Client: My target is a quercetin dioxygenase-like cupin family protein from Streptosporangiaceae: MGDEGEPISFLGRRLPAAFELHVVVVAPGGVHAYDGAEWRDAIVLVEHGVIELVYSAGGGRVCETGDVMWLDGLPVRAMRNTRDEPVVLVAVSRRDADRA

The starting antibody Fv is: VH: EVQLVESGGGLVQPGGSLRLSCAASGFVFAVFSMNWVRQAPGKGLEWVGEIKSKALGYTTHYAESVKGRFTISRDDSKNSLYLQMNSLKTEDTAVYYCARLVEDTEIFSEENFREDPWGQGTTVTVSS VL: DIVMTQTPLSLSVTPGQPASISCKSSQSLVDEYGYNYLNWVLQKPGQSPQRLIYEASNRDSGVPDRFSGSGSGTDFTLKISRVEAEDVGVYYCMQDLNLYTFGQGTKLEIK

Predicted complex (target, then binder):
């Protein structure tokens, strides 16, 4: 695993105009309610921090900086930041046919 | 509210050293590349250098006029950007601004991430 | 290095009249996706610089619609359709395709 390779980040990279970034910041100790439409058909990257996906039936999954996720179909109800740093999540999705 | 506040400017003799700081607030500093830009008295703006985010390896780049003499660093836990200036010359006399420059502003859906803030500047005078 | 050349370097305009500033780069500023890496920055008297236009033609939030940017590749123009007193200052073009380079600046004054 080369540490000399380019790191993964959507915030420092140029993307084709057909794509859109959706950025969510979860404050320290904060909770972001999960809306499936917000994340549907998107590649989701943890740009900074550590976020917990909280499942509807209980339990969760911890996602760390650099993790790439596809959330479609998962029973998530919330995204929780239990740490003392902000979390930055970036969702990359395709703009629809009405692009400018 | 997004703010950048520079400090550490002053009067220094040629050959001396000075360290500038920039305190950031109102945004998640750690995810952005940061820049120093300077303006000599009565002159235009000149880019000094950049430091990339942690995700981009903290990579630095410098204008040729300062390469080897200036070092940019950051401390994400303190939301702070630094410029270490060594072997100062009279032509380094300027107001130094820290700035967040976002290369691909159009694709962000969040207004805060589309901003391009500049600090108020700190003055460095290199004079014998 | 990419060189940015502005014309004119100084402009004196009667209030309510249009103004136009040209910026020319030594290399094309268009990337593989068609984006133009050209920005316009205003520094009002006694103030820090502020960006007005990004990607050649997009106005930043809060910038009045009397400001418009155009051009592609190597030739770019900033236009002010009706100059107001608050528009005085120095206008810079800046490329951000390969690192960052500013033009020399154009000082806009009201006559």
């Amino acid at each position: 695993m080369g540490d000399e390779g380019e790191p993964i980040s959507f915030l420092g990279r140029r993307l084709p105009a057909a794509f859109e970034l959706h950025v969510v910041v979860v404050a320290p100790g904060g909770v972001h309610a999960y809306d499936g439409a917000e994340w549907r058909d998107a590649i989701v990257l943890v740009e900074h921090g550590v976020i917990e996906l909280v499942y509807s039936a209980g339990g969760g999954r911890v996602c760390e900086t650099g993790d790439v996720m596809w959330l479609d179909g998962l029973p998530v109800r919330a995204m929780r930041n239990t740490r003392d740093e902000p979390v930055v999540l970036v969702a990359v999705s395709r703009r629809d046919a009405d692009r400018a | 509210e997004v703010q950048l506040v520079e400090s550490g400017g002053g009067l220094v003799q040629p050959g001396g050293s000075l360290r500038l700081s920039c305190a950031a607030s109102g945004f998640v500093f750690a995810v952005f590349s940061m820049n120093w830009v300077r303006q000599a008295p009565g002159k235009g703006l000149e880019w000094v250098g950049e430091i990339k985010s942690k995700a981009l390896g903290y990579t630095t780049h410098y204008a040729e006029s300062v390469k080897g003499r200036f070092t940019i660093s950051r401390d994400d836990s303190k939301n702070s950007l630094y410029l270490q200036m060594n072997s100062l010359k009279t032509e380094d006399t300027a107001v130094y601004y820290c700035a967040r420059l976002v290369e691909d502003t159009e694709i962000f859906s969040e207004e805060n991430f589309r901003e391009d803030p500049w600090g108020q500047g700190t003055t460095v005078t290199v004079s014998s | 290095d990419i060189v940015m050349t502005q014309t004119p370097l100084s402009l004196s305009v009667t209030p309510g009249q249009p103004a136009s500033i040209s910026c020319k780069s030594s290399q094309s500023l268009v990337d593989e996706y068609g984006y133009n890496y050209l920005n316009w920055v205003l520094q009002k008297p006694g103030q820090s610089p502020q960006r007005l236009i990004y990607e050649a033609s997009n106005r930043d939030s809060g910038v009045p619609d009397r400001f418009s940017g155009s051009g592609s590749g190597t030739d770019f123009t900033l236009k002010i359709s009706r100059v107001e007193a608050e528009d005085v200052g120095v206008y810079y073009c800046m490329q951000d395709l390969n690192l960052y380079t500013f033009g020399q600046g154009t000082k806009l004054e009201i006559k």

How does it sit?

Consultant: The structures and outcomes here are computed, so real binding may differ. Numbering is sequential along each chain; binder residues are marked VH or VL, and the rest are the target's.

VH CDR3 pairs with the strand backbone at Leu21, while VH Val28, Val31 and Phe113 cover a hydrophobic patch including Leu11, Val23, Val25 and Val88. Tyrosines in VL CDR1 rest against the loop from Arg14 to Ala17.

Client: What about VH Glu103 to Trp with VH Phe113 to Gly?

Consultant: VH Glu103 hydrogen-bonds through its backbone to Arg14, and VH Phe113 covers Leu11, Val23 and Val25. Predicted affinity decreases sharply, and no reliable pose emerges. Losing the ring may uncover the patch, but either mutation could be responsible.

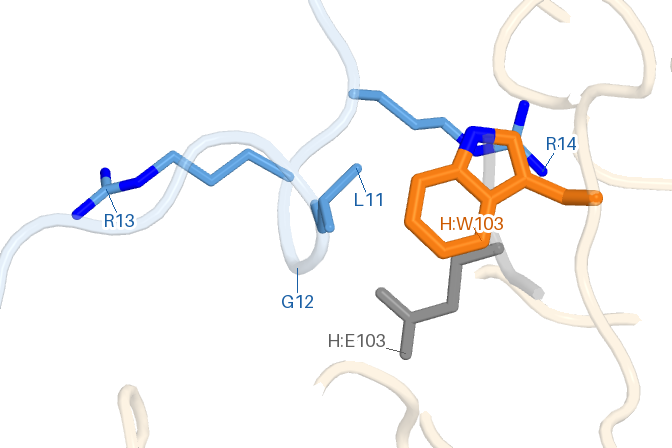
VH Glu103 to Trp near Leu11 through Arg14, with the old side chain gray, the new orange and target residues blue. Each close-up shows one of several predicted models, with close polar atoms joined by dashes; the discussion ignores those that don't recur across predictions.

Client: VH Leu56 to Tyr with VH Glu106 to Gly?

Consultant: VH Leu56 touches Ser9 and Gly12; VH Glu106 grazes Arg95. Predicted affinity increases greatly, making this the parent sequence. The tyrosine hydrogen-bonds to the backbone of Ser9 and Leu11, perhaps anchoring that loop, while the glycine brushes Leu15 and Phe19. Both may contribute.

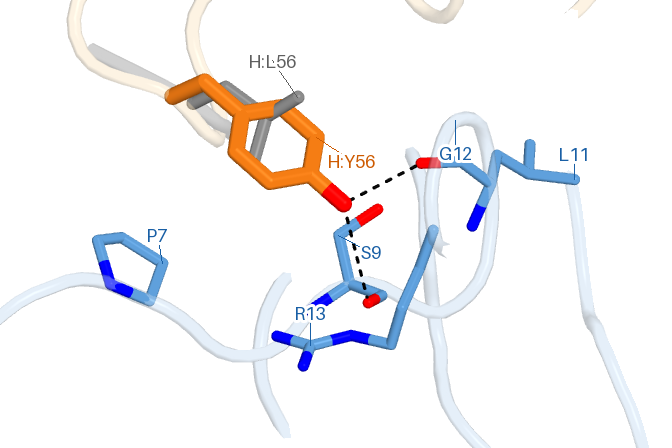
VH Leu56 to Tyr beside Ser9, Leu11 and Gly12.

Client: VH Phe113 to Leu?

Consultant: The ring now spans Leu11, Val23, Val25 and Val88. The mutation is expected to hurt. Leucine keeps only Val23, suggesting it is too small for the patch.

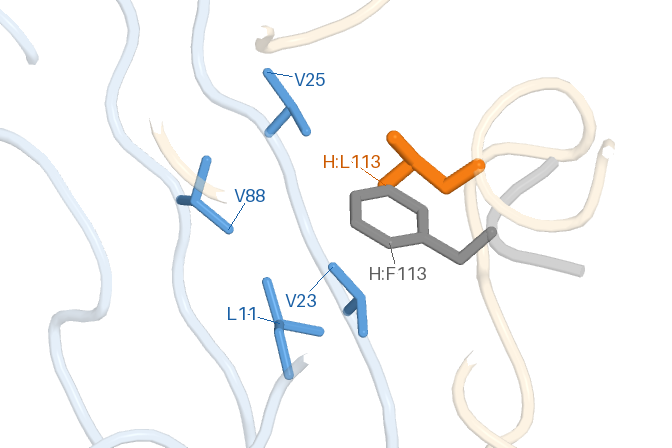
VH Phe113 to Leu among Leu11, Val23, Val25 and Val88.

Client: How about VL Leu97 to Tyr?

Consultant: The leucine's backbone hydrogen-bonds to Arg14. Predicted affinity hardly moves, so the parent sequence stays. Tyrosine finds no lasting contact, but VL Tyr35 gains a bond to the Ala17 backbone, possibly compensating.

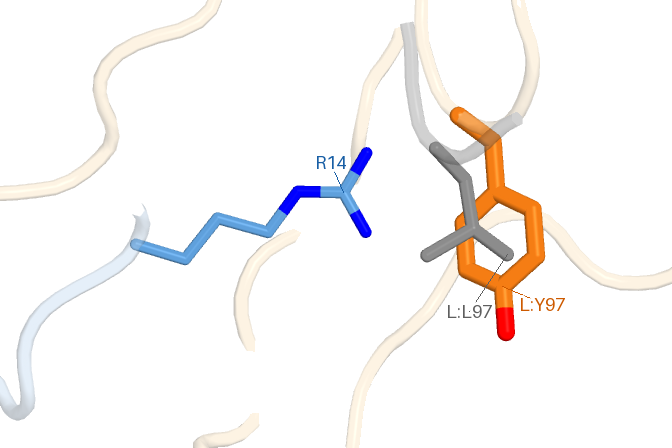
VL Leu97 to Tyr near Arg14.

Client: VH Tyr56 to Ile together with VL Tyr37 to Asn?

Consultant: VH Tyr56 bonds to the Ser9 and Leu11 backbone, and VL Tyr37 leans on Arg14. Predicted affinity decreases. The asparagine hydrogen-bonds to Arg14, which also gains a salt bridge from VL Asp31, but isoleucine merely grazes Pro7. The lost backbone bonds probably outweigh those gains.

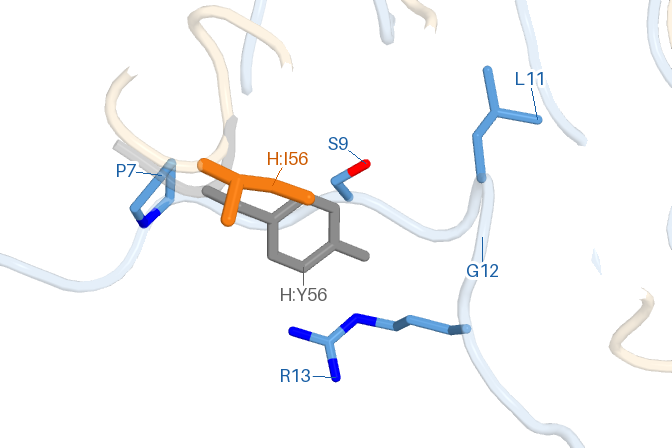
VH Tyr56 to Ile beside Pro7, Ser9 and Leu11.

Client: And VH Phe113 to Tyr?

Consultant: Phenylalanine lies across Leu11, Val23, Val25 and Val88. Adding a hydroxyl is expected to hurt. Tyrosine retains only Val25, perhaps because its polar tip fits poorly among hydrophobic side chains.

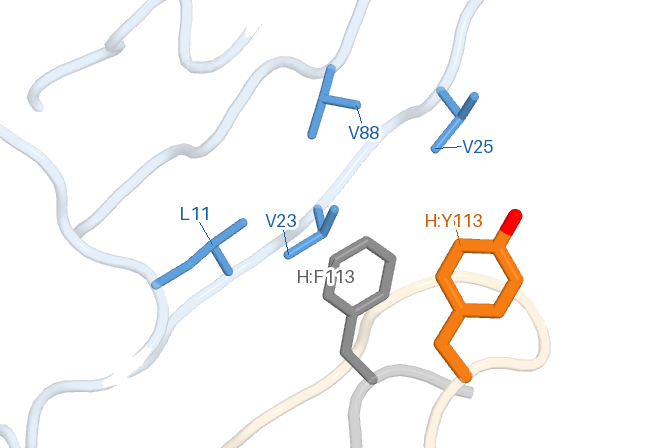
VH Phe113 to Tyr among Leu11, Val23, Val25 and Val88.

Client: VL Tyr35 to Leu?

Consultant: This tyrosine rests on Ala17. Predicted affinity decreases with leucine, which makes no stable target contact and probably lacks the reach.

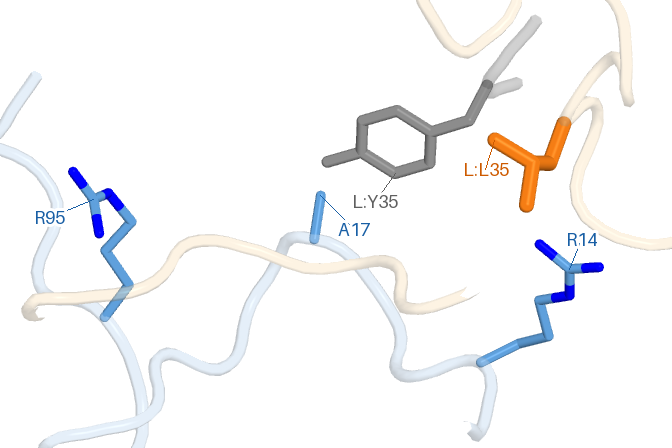
VL Tyr35 to Leu near Arg14, Ala17 and Arg95.

Client: What does VH Tyr56 to Phe do?

Consultant: The tyrosine sits against Ser9, bonding to the backbone there and at Leu11. Predicted affinity decreases steeply. Phenylalanine touches Ser9 and Gly12 but cannot form those hydrogen bonds, which points to the hydroxyl as the important feature.

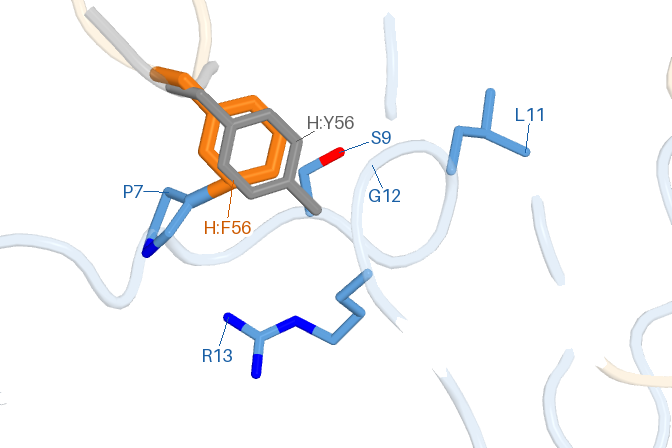
VH Tyr56 to Phe beside Ser9, Leu11 and Gly12.

Client: And VL Tyr37 to Phe?

Consultant: That ring lies against Arg14. Predicted affinity is essentially unchanged, and the parent sequence stays. Phenylalanine keeps the contact, so this hydroxyl seems dispensable.

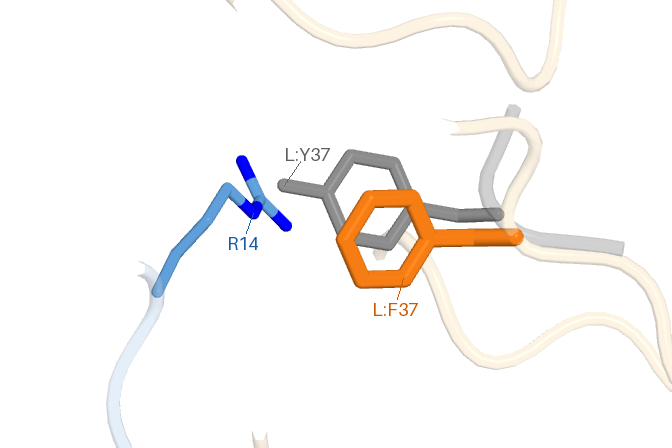
VL Tyr37 to Phe beside Arg14.

Client: VH Val31 to Tyr with VH Ile107 to Ala?

Consultant: VH Val31 nestles among Leu11, His48 and Val88. VH Ile107 touches Glu20 and Arg95 and pairs backbones with Leu21. The combination is expected to hurt badly, and its pose is uncertain. Crowding by tyrosine or lost packing with alanine could be the cause.

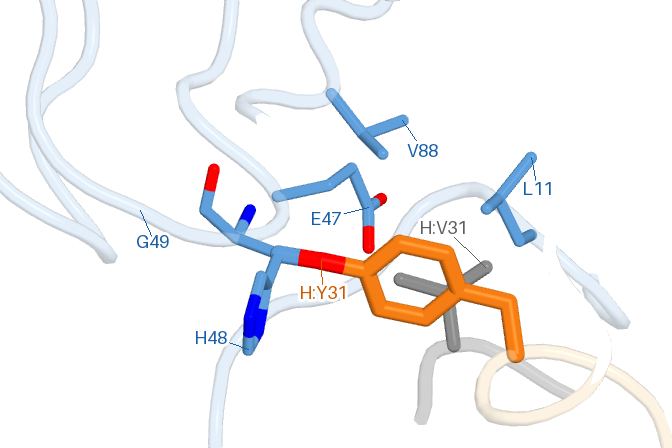
VH Val31 to Tyr among Leu11, His48 and Val88.

Client: VH Phe113 to Pro?

Consultant: This replaces the ring over Leu11, Val23, Val25 and Val88. Predicted affinity decreases greatly. There is no dependable pose to inspect, but proline offers less surface and may distort the loop.

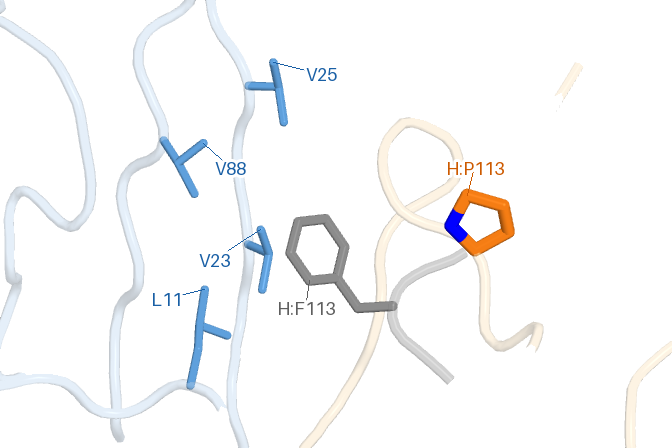
VH Phe113 to Pro, overlaid on the parent sequence's pose, near Leu11, Val23, Val25 and Val88.

Client: VH Val31 to Ile plus VL Asp96 to Tyr?

Consultant: The valine contacts Leu11, His48 and Val88; the aspartate's backbone bonds to Arg14. Together the mutations are expected to hurt severely. Isoleucine keeps the same partners, while tyrosine only skims Arg14. That casts suspicion on the VL mutation, though neither is tested alone.

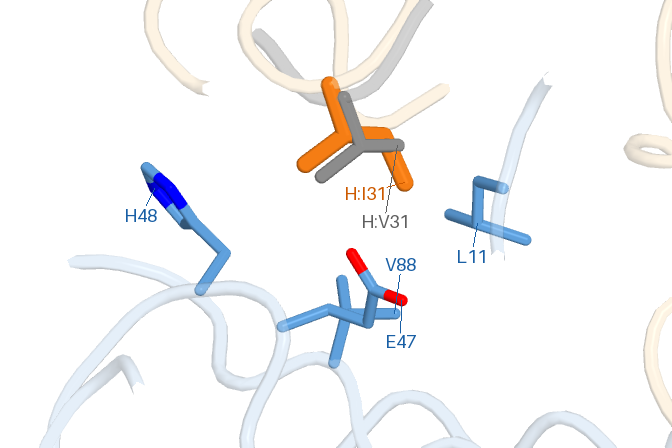
VH Val31 to Ile among Leu11, His48 and Val88.

Client: What about VH Ala55 to Leu?

Consultant: Alanine only brushes Pro7 and Ser9. Predicted affinity decreases sharply, with no trustworthy pose. There may be little room here for a larger side chain.

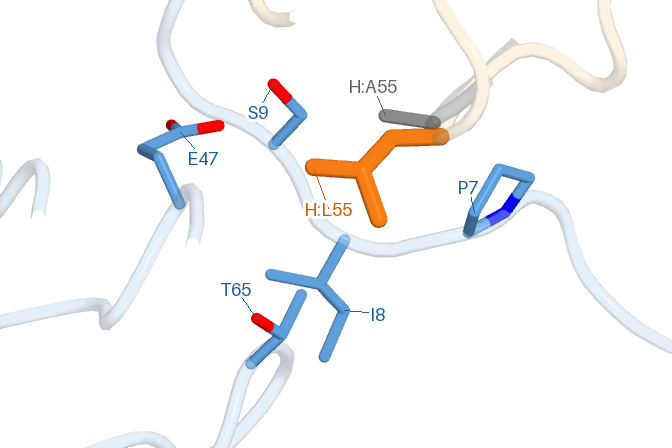
VH Ala55 to Leu near Pro7, Ile8 and Ser9.

Client: VH Phe108 to Arg?

Consultant: The phenylalanine rests on Leu21. Predicted affinity increases, and this becomes the parent sequence. Arginine lies along Glu20 and forms a salt bridge with it, while both VH Arg108 and VH Gly106 pair backbones with Leu21. Complementary charge and better strand pairing are the likely reasons.

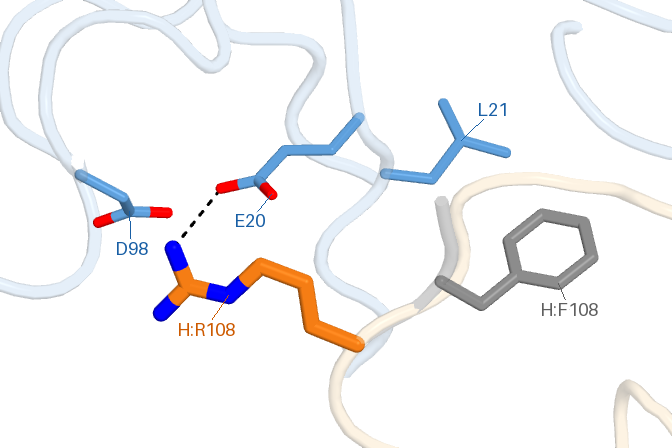
VH Phe108 to Arg beside Glu20 and Leu21.

Client: VL Tyr37 to Ser?

Consultant: The tyrosine presses against Arg14. Serine is expected to help, and it joins the parent sequence. It hydrogen-bonds to Arg14, which also gains a salt bridge with VL Asp31 and packing from VL Tyr33. A small polar residue may let Arg14 settle among these neighbors. Asparagine makes similar bonds, with any benefit possibly masked by the accompanying loss of VH Tyr56.

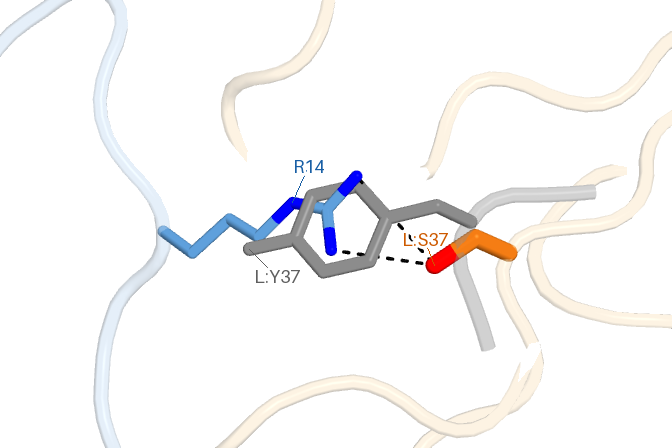
VL Tyr37 to Ser beside Arg14.

Client: VH Ala55 to Glu with VL Tyr33 to Arg?

Consultant: The alanine lightly touches Pro7, Ile8 and Ser9, and the tyrosine covers Arg14, Leu15 and Pro16. Predicted affinity decreases greatly. Glutamate makes only glancing contacts, including Glu47, while arginine keeps just Arg14, placing positive charges together. Repulsion and lost packing are plausible, but each mutation's share is unknown.

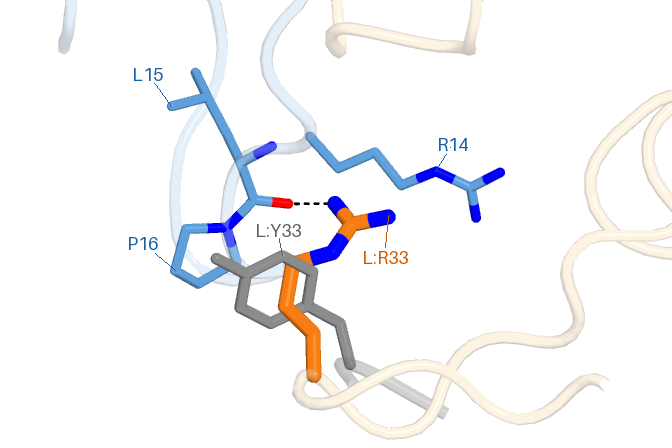
VL Tyr33 to Arg beside Arg14, Leu15 and Pro16.

Client: VH Glu103 to Tyr?

Consultant: The glutamate now just grazes Gly12 and Arg13. Predicted affinity stays about level, so the mutation is not kept. Tyrosine adds packing against Arg14, with no apparent benefit.

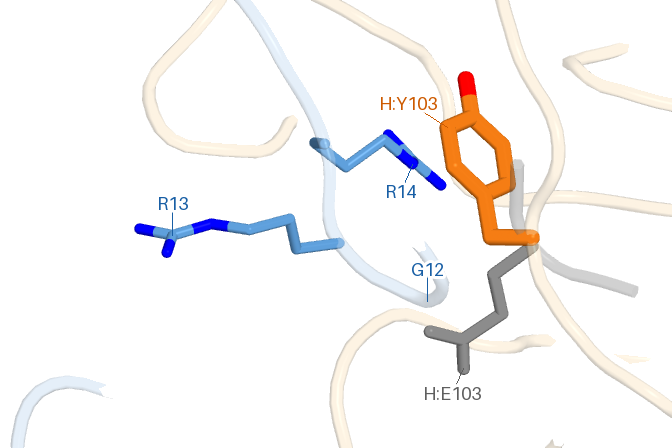
VH Glu103 to Tyr near Gly12, Arg13 and Arg14.

Client: Which design ranks highest overall?

Consultant: The one carrying VH Leu56 to Tyr, VH Glu106 to Gly, VH Phe108 to Arg and VL Tyr37 to Ser: VH: EVQLVESGGGLVQPGGSLRLSCAASGFVFAVFSMNWVRQAPGKGLEWVGEIKSKAYGYTTHYAESVKGRFTISRDDSKNSLYLQMNSLKTEDTAVYYCARLVEDTGIRSEENFREDPWGQGTTVTVSS VL: DIVMTQTPLSLSVTPGQPASISCKSSQSLVDEYGYNSLNWVLQKPGQSPQRLIYEASNRDSGVPDRFSGSGSGTDFTLKISRVEAEDVGVYYCMQDLNLYTFGQGTKLEIK

Its predicted affinity is far above the starting design's, and its interface is modelled with confidence.

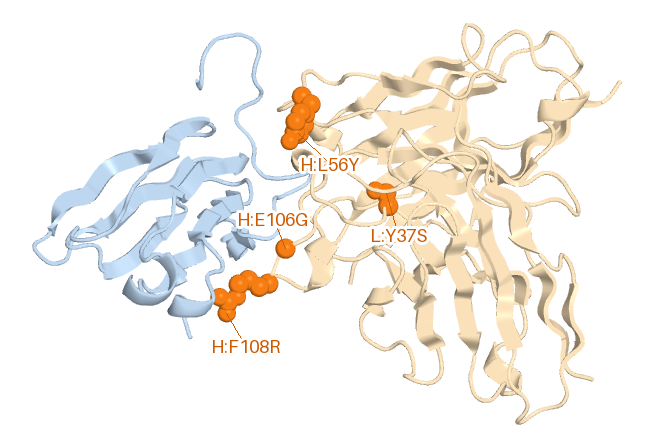
The final complex, with the target pale blue, the binder pale orange and side chains that differ from the start as orange spheres.

Client: So what does this target want from a binder?

Consultant: The predictions favor hydrophobic cover of the patch around Leu11 and Val88, from VH Phe113 alongside VH Val28 and Val31. Around it they favor specific polar partners: the VH Tyr56 hydroxyl for the Leu11 backbone, VH Arg108 for Glu20, and VH CDR3 backbone pairing at Leu21. Arg14 appears best served by small, polar VL Ser37, with acidic VL Asp31 and the VL Asp96 backbone, while the rings of VL Tyr33 and Tyr35 cover its loop.

They disfavor smaller or more polar replacements for VH Phe113, removing the VH Tyr56 hydroxyl, shortening VL Tyr35 and enlarging VH Ala55. Positive charge beside Arg14 also looks unfavorable, though that evidence comes from paired mutations.